# Mutations in a minibinder designed against an archaeal acylphosphatase

The starting design was a 94-residue helical minibinder that lay against an archaeal acylphosphatase mainly through its first helix. All structures and outcomes described here were computed by prediction, and none was measured.

Target sequence: MTDCVKTAIIRIGWGTLDEELITAEVRFSGKVQGVNFRRNASYVSARYGVTGWIRNAEDGTVEACFSGTKTSVMEVIRECRDLPGAMVSGSQVRLANYTDYREFSIRR

Starting binder sequence: SEEKEIELLRRASLVLISLILQIEVQPEISEKEFNKKLKEVYNEAMEIKKEAEKEGVSLKEVFEPAIKYAEKMYKKTGNEYYKKFKEAVEKIAQ

Here is the predicted structure of the unmutated complex.
Amino acid sequence: MTDCVKTAIIRIGWGTLDEELITAEVRFSGKVQGVNFRRNASYVSARYGVTGWIRNAEDGTVEACFSGTKTSVMEVIRECRDLPGAMVSGSQVRLANYTDYREFSIRR
Amino acid sequence: SEEKEIELLRRASLVLISLILQIEVQPEISEKEFNKKLKEVYNEAMEIKKEAEKEGVSLKEVFEPAIKYAEKMYKKTGNEYYKKFKEAVEKIAQ
């Protein structure tokens, strides 16, 4: 049992883990506010079955949290970088402990 | 202590995998931006390693698979960021 827990902790990024559930925190920088970024990202997330949230930050970036399979989360992030109207200059990704969100929501 | 070991393994894994996800999301990330992130990951992983040493916990199970993955992906893609990652983890693991 202990070895199974240790194996699960390590498997997220290293093997055939495309089906593993992850939560990725992402900060998008660039021309990302006032360009329908949050609405468009919400649509992309729904299409891939990804849950979480997204909000405008006071520093002009957009913060997002994406939960789903590793494959789906990675596809959402990649597609968000090419959303119409936006010019994403940076996308800082940090993996967090998995959180099971009920939906993808736009926060204040 | 088993709980502390699991916590340390998880934290180290999350920190290292975050940089791998960064490479895979944006393989064309600028060298300047990548090096900044690599330095942050290196420093955080070193702090976790020092804590693990204090607790008598080995992080070998995290470092070895990370090195193997980075080597495989460097060979597969030619992306030098995987090589930089591998070298950083090797240094952390010393």

In binder helix 1, Leu14, Leu21 and Val25 covered a hydrophobic surface that included target Met74, Ile77, Val93 and Leu95. Ser18 and Gln22 hydrogen-bonded to the backbone of the target strand running from Ser91 to Leu95. Side chains from helices 1, 3 and 4 surrounded target Trp14, a loop residue, while Glu28 and Glu44 paired with target Arg81 and Arg94, respectively.

Each design was made from, and compared with, the best one up to that point, called the template. Residues belong to the binder unless marked as the target's.

## Leucine 16 to isoleucine and glutamine 26 to glutamate

Together these mutations amounted to a predicted upgrade in binding. Gln26, in the loop after helix 1, had packed against target Arg81. Glutamate kept that contact and added a salt bridge to it, along with a hydrogen bond to the backbone of target Ser91. Ile16 lost the contact that leucine had made with target Trp14. The new charge pair was a plausible source of the gain, although it was not tested alone. This design became the template.

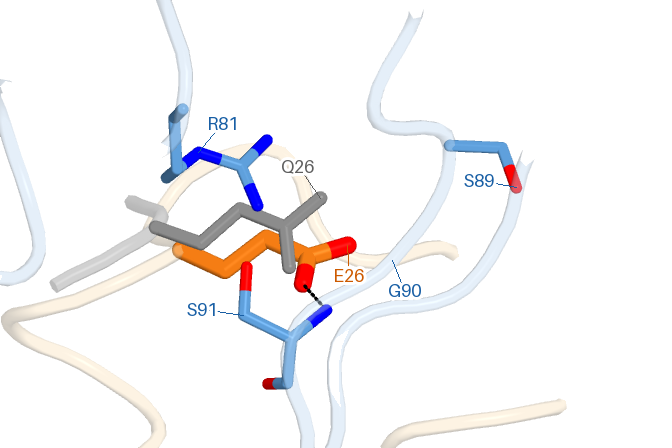
Glutamine 26 to glutamate near target Arg81 and Ser91, with the old side chain in gray, the new one in orange and target residues in blue. Each close-up shows one of several predicted models, with close polar atoms joined by dashes; the discussion ignores those that don't recur across predictions.

## Glutamate 28 to serine and lysine 72 to glutamine

With these two mutations, predicted affinity held steady. Serine gave up the salt bridge between loop residue Glu28 and target Arg81, and position 72 in helix 3 made no lasting contact before or after. Glu26 may already have supplied enough negative charge beside that arginine. The template was retained.

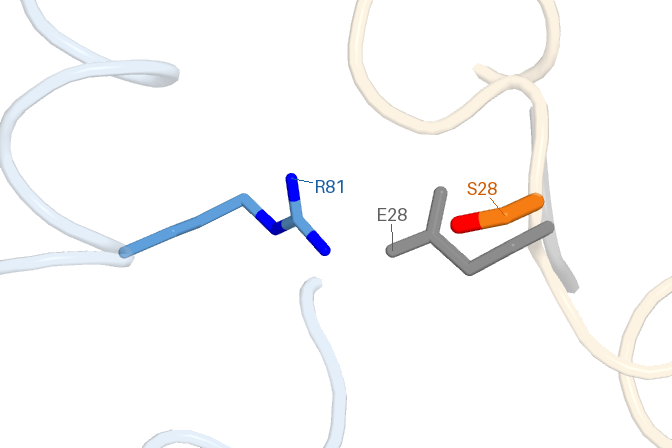
Glutamate 28 to serine beside target Arg81.

## Glutamate 2 to lysine, leucine 21 to aspartate and valine 25 to serine

Introduced into the template, this trio severely impaired predicted binding, and the model could not place the binder with confidence. Glu2 had only grazed the target, but Leu21 and Val25 had together covered target Met74, Ile77, Val93 and Leu95. Short polar side chains would cover this surface poorly, and burying an aspartate is costly, so these two mutations were the likelier causes. None was kept.

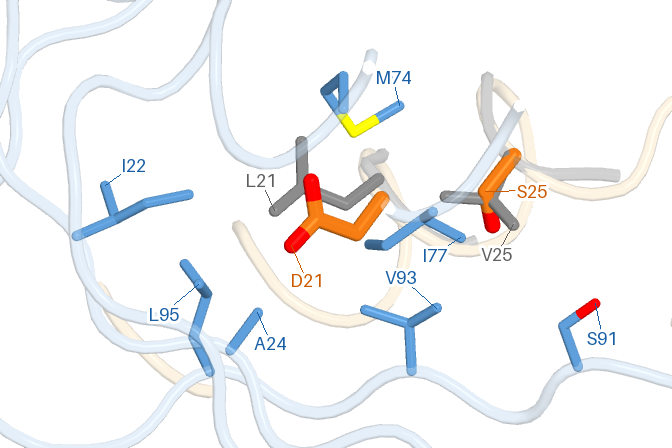
Leucine 21 to aspartate and valine 25 to serine, laid onto the template's pose near target Met74, Ile77, Val93 and Leu95.

## Glutamine 22 to proline, glutamate 26 to leucine and glutamate 44 to asparagine

Relative to the template, this design's computed binding was far worse. Proline could not reproduce the hydrogen bonds from Gln22 to the backbone of target Ser91 and Val93, and it may also have distorted helix 1. Leu26 packed against those two target residues in place of pairing with target Arg81, and Asn44 in helix 2 lost the salt bridge to target Arg94. The binder shifted, drawing Leu14 away from target Leu95 and Ala96. The template stood.

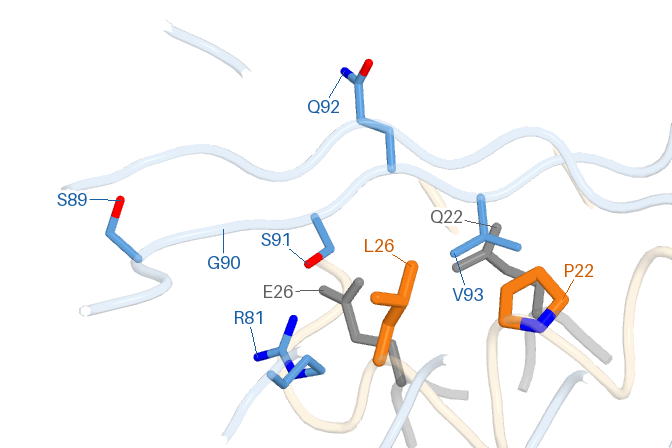
Glutamate 26 to leucine and glutamine 22 to proline near target Arg81, Ser91 and Val93.

## Glutamate 24 to proline and glutamate 26 to leucine

This pair was likely to be highly detrimental to predicted binding, and no reliable placement emerged. The mutations removed the acidic partners of target Lys70 and Arg81 at once, and proline may have strained the end of helix 1. These effects could not be separated, and both mutations were discarded.

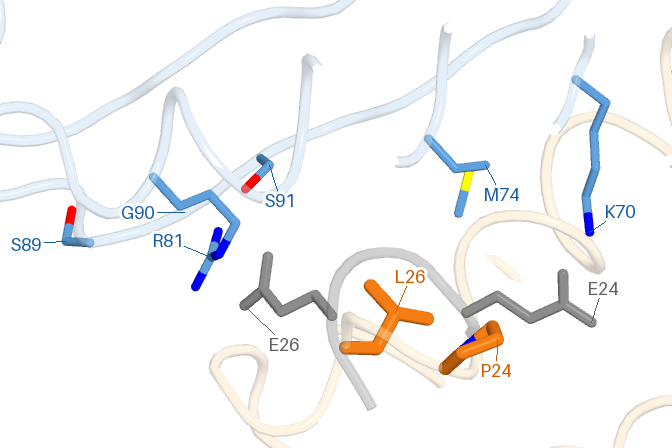
Glutamate 26 to leucine and glutamate 24 to proline, laid onto the template's pose near target Lys70 and Arg81.

## Isoleucine 17 to glycine and proline 65 to alanine

These mutations registered as a possible gain in predicted affinity. Ile17 had packed against target Ile10, Ile12 and Leu95, whereas glycine made only glancing contact with target Trp14 and Leu95. Ala65 in helix 3 met target Trp14, as proline had. The binder repositioned, bringing Ile6 against target Met1 and Ile9. Glycine usually destabilizes a helix, but here it may have let helix 1 settle closer, while alanine may have made helix 3 more regular. This design became the template.

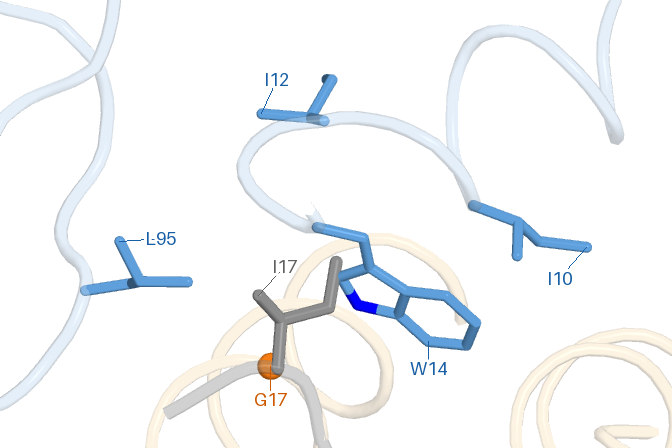
Isoleucine 17 to glycine near target Ile10, Ile12, Trp14 and Leu95.

## Alanine 65 to glycine and alanine 66 to proline

The two mutations were together neutral for predicted binding. Both alanines had rested against target Trp14. Pro66 still did, while Gly65 hardly reached it, suggesting that this side of the indole ring did not need an exact fit. Neither was carried forward.

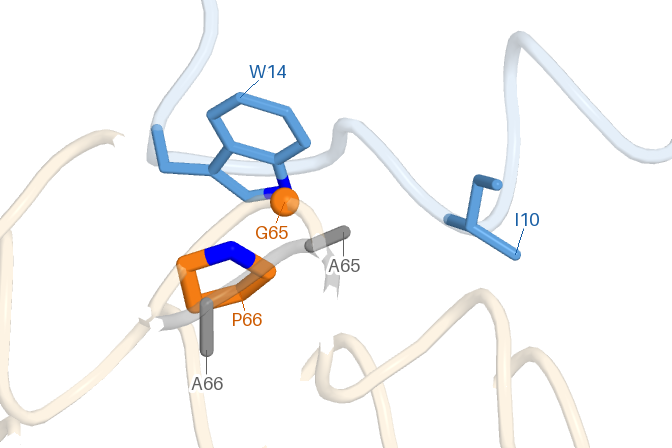
Alanine 65 to glycine and alanine 66 to proline near target Ile10 and Trp14.

## Glutamate 61 to aspartate and tyrosine 69 to histidine

After these mutations in helix 3, modelled affinity stayed about the same. The shorter Asp61 preserved the salt bridge to target Lys6. His69 lost tyrosine's hydrogen bond to the backbone of target Trp14 but packed against that residue, which may have compensated. The template was unchanged.

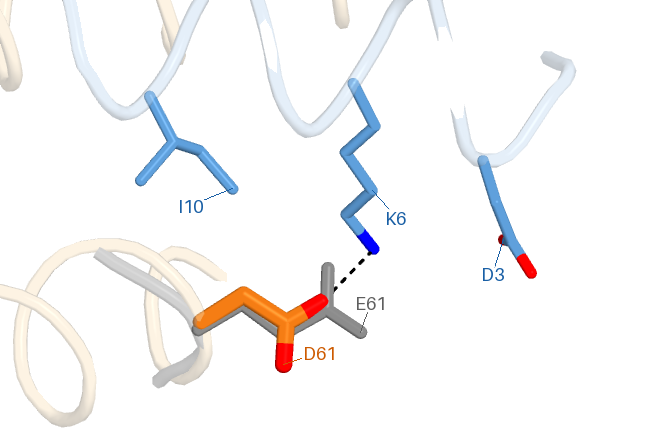
Glutamate 61 to aspartate near target Asp3, Lys6 and Ile10.

## Arginine 10 to valine and glutamate 26 to leucine

Placed in the template, this pair did not appreciably alter predicted binding. Val10 in helix 1 packed against target Ile9, which arginine had only brushed. Leu26 stayed against target Arg81 but lost the salt bridge and the hydrogen bond to target Ser91. Glutamate was therefore not indispensable here, though the valine may have offset its loss. Neither mutation was kept.

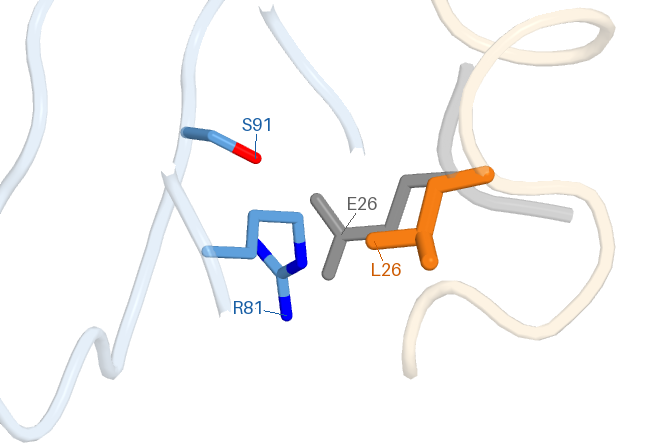
Glutamate 26 to leucine near target Arg81 and Ser91.

## Isoleucine 16 to leucine, lysine 37 to leucine and isoleucine 67 to lysine

Against the template, this design was computed to bind better. The restored Leu16 packed against target Trp14, as isoleucine had in the template. In helix 2, Leu37 exchanged lysine's hydrogen bond to the backbone of target Val93 for packing against target Gln92, which also gained a hydrogen bond from Glu40. Position 67 stayed clear of the target. A better fit along the strand, or leucine's greater helix propensity at position 16, could have contributed. All three mutations entered the template.

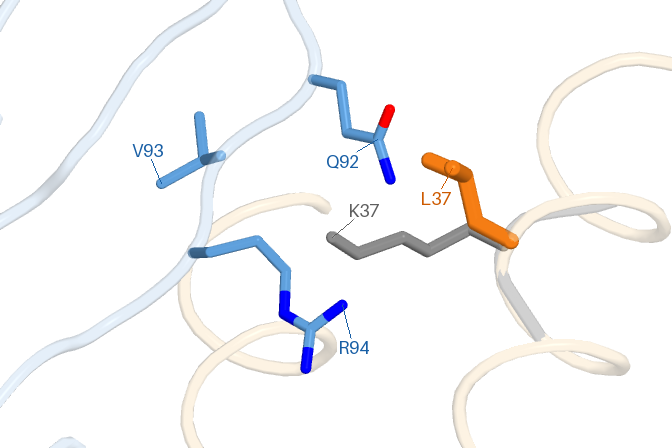
Lysine 37 to leucine near target Gln92, Val93 and Arg94.

## Arginine 10 to lysine and glutamate 24 to glutamine

This pair was likely neutral for predicted binding. Lys10, like arginine, scarcely reached the target. Gln24 replaced the salt bridge to target Lys70 with a hydrogen bond and packed against target Met74, so a long polar side chain appeared sufficient without a charge. The template was retained.

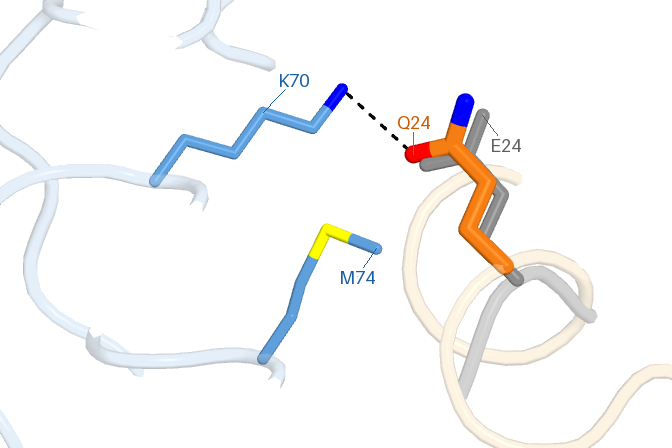
Glutamate 24 to glutamine near target Lys70 and Met74.

## Glycine 17 to alanine and glutamate 24 to serine

These mutations pointed to a possible loss of predicted affinity. Ser24 kept the main-chain hydrogen bond to target Arg78 but no longer reached target Lys70. Ala17 packed against target Gly13 and Trp14, while Ser13 lost its hydrogen bonds to the backbone of target Ile9 and Ile10. The added methyl group may have nudged the helix, although the Ser13 bonds had also disappeared in the preceding design without a penalty. Both mutations were dropped.

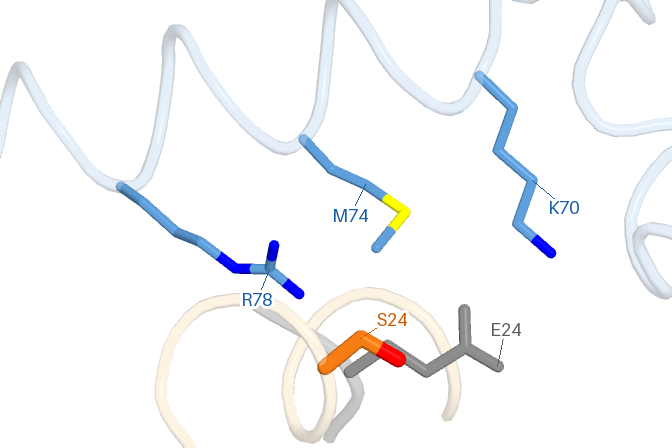
Glutamate 24 to serine near target Lys70, Met74 and Arg78.

## Serine 18 to isoleucine and leucine 21 to glutamine

The pair represented a large downgrade in predicted binding and left the binder without a dependable position. Isoleucine added bulk beside the target strand and lacked the hydroxyl through which Ser18 had bonded to the backbone of target Leu95. Glutamine put a polar amide where Leu21 had covered target Met74, Val93 and Leu95. Either could have been disruptive, and the template stood.

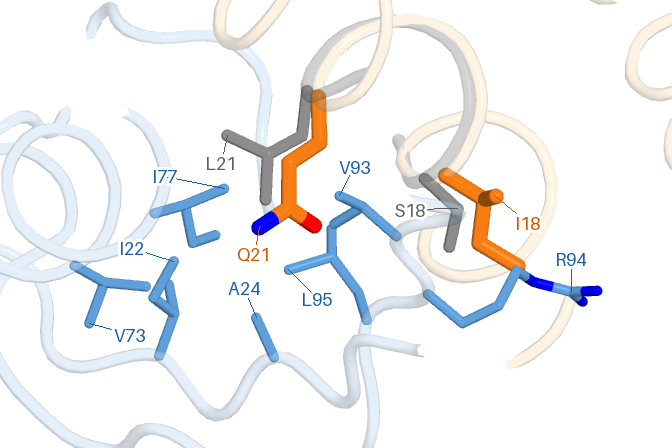
Leucine 21 to glutamine and serine 18 to isoleucine, laid onto the template's pose near target Val93, Arg94 and Leu95.

## Glutamate 2 to glutamine, leucine 14 to valine and glutamate 61 to aspartate

With these three mutations, expected affinity fell. Leu14 had spanned target Ile12, Leu95 and Ala96, whereas the shorter valine reached only target Leu95. Asp61 lost the salt bridge to target Lys6, and position 2 remained out of contact. Aspartate had been tolerated earlier, which made valine the stronger suspect, although the salt bridge had survived on that occasion. None was adopted.

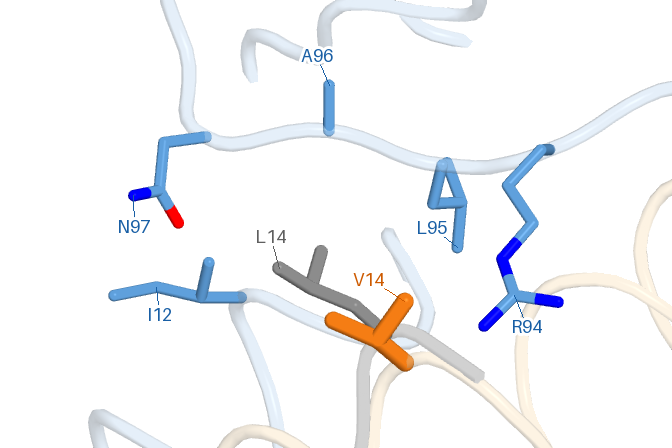
Leucine 14 to valine near target Ile12, Leu95 and Ala96.

## Glutamine 22 to arginine, glutamate 26 to lysine and alanine 66 to leucine

Added to the template, these mutations sharply weakened predicted binding. Arg22 still bonded to the backbone of target Ser91 but no longer to that of target Val93. Lys26 lay against target Arg81, replacing a salt bridge with probable repulsion, a harsher change than the uncharged leucine tried earlier. Leu66 met target Trp14, as alanine had. Extra positive charge near the arginine was a plausible cause, and the template was kept.

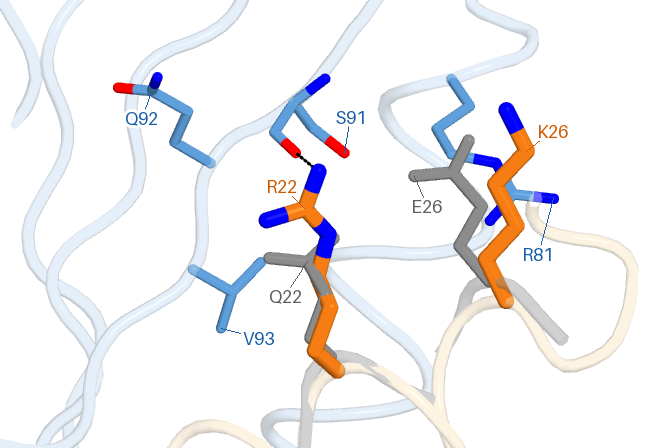
Glutamine 22 to arginine and glutamate 26 to lysine near target Arg81, Ser91 and Val93.

## Glutamate 24 to glutamine and glutamate 40 to lysine

Compared with the template, this design was roughly equivalent in computed binding. Gln24 again bonded to target Lys70 and packed against target Met74. Lys40 lost the hydrogen bond to target Gln92 and sat near the like charge of target Arg94. The contacts did not explain why this was tolerated. Neither mutation was carried forward.

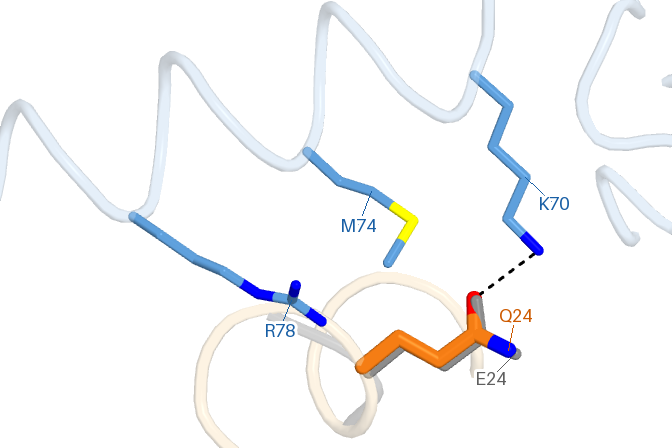
Glutamate 24 to glutamine near target Lys70, Met74 and Arg78.

## Isoleucine 20 to tyrosine and glutamate 24 to proline

These two mutations were likely detrimental to predicted binding. Tyr20 packed against target Trp14, as isoleucine had. Pro24 touched target Met74 but lost the salt bridge to target Lys70, and Leu21 slipped off target Val93. The bulkier ring or the proline may have disturbed the seating of helix 1. The template was unchanged.

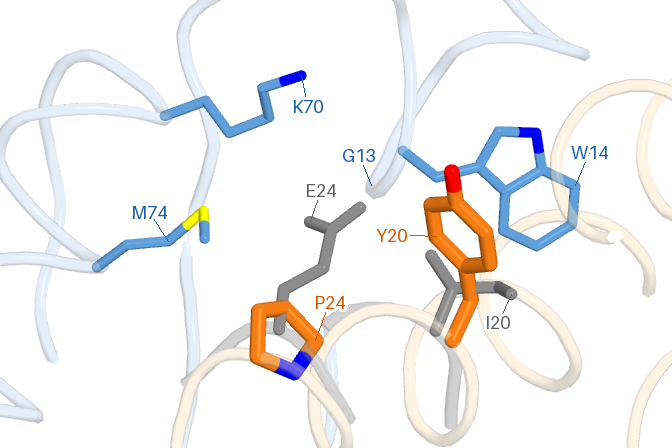
Glutamate 24 to proline and isoleucine 20 to tyrosine near target Trp14, Lys70 and Met74.

## Isoleucine 6 to glutamate, leucine 14 to lysine and glutamine 22 to glutamate

This trio signalled a possible large loss of predicted affinity. Glu6 set a charge against hydrophobic target Met1 and Ile9. Lys14 gained a hydrogen bond to target Asn97 but lost contact with target Ile12. Glu22 retained a bond to the backbone of target Val93 and lost the one to target Ser91, consistent with a carboxylate's inability to donate hydrogen bonds. The three effects could not be separated, and none of the mutations was kept.

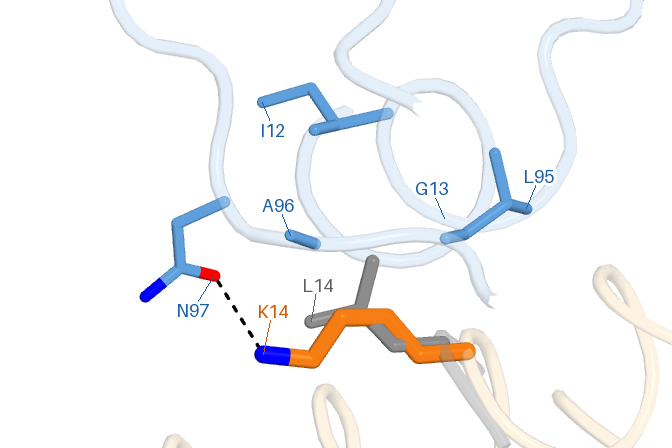
Leucine 14 to lysine near target Ile12, Leu95, Ala96 and Asn97.

## The final design and what the target favored

The best design overall was the template that had acquired Leu37 and Lys67. It also differed from the start at Gly17, Glu26 and Ala65. Its predicted binding was far better than that of the starting design, and its interface was modelled with confidence.

Final binder sequence: SEEKEIELLRRASLVLGSLILQIEVEPEISEKEFNKLLKEVYNEAMEIKKEAEKEGVSLKEVFEAAKKYAEKMYKKTGNEYYKKFKEAVEKIAQ

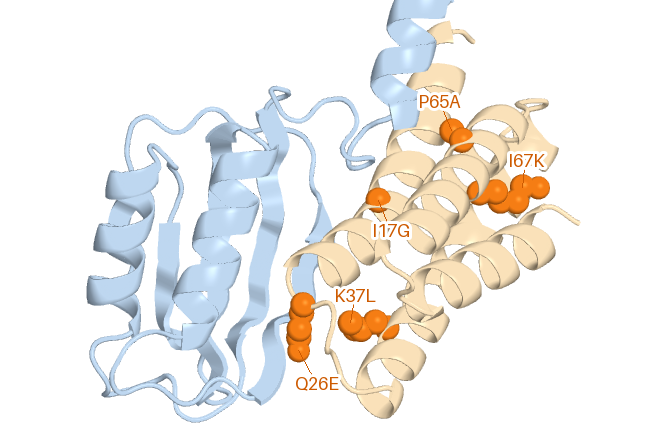
The whole final complex, with the target in pale blue, the binder in pale orange and the side chains that differ from the start as orange spheres.

Because mutations were always made in groups, preferences at single positions remained inferences. The predictions favored a hydrophobic face on helix 1, with Leu14 reaching target Ile12, Leu95 and Ala96, and with Leu21 and Val25 covering target Met74, Ile77, Val93 and Leu95. Beside it, they favored a small hydroxyl at position 18 and a glutamine amide at position 22, both bonding to the target strand's backbone. Glycine at position 17 and leucine at position 37 each belonged to an improved design. Leu16, Ile20, Ala66 and Tyr69 surrounded target Trp14, where helix 3 tolerated some variation.

At the edge of the site, the predictions favored glutamate or glutamine at position 24 for target Lys70, and glutamate at position 26 for target Arg81, where leucine was tolerated in one design. Glu44 and Glu61 supplied acidic partners for target Arg94 and Lys6. The predictions argued against shorter or polar residues at the hydrophobic anchors, replacement of Ser18 or Gln22, proline in the latter part of helix 1, and positive charge facing target Arg81.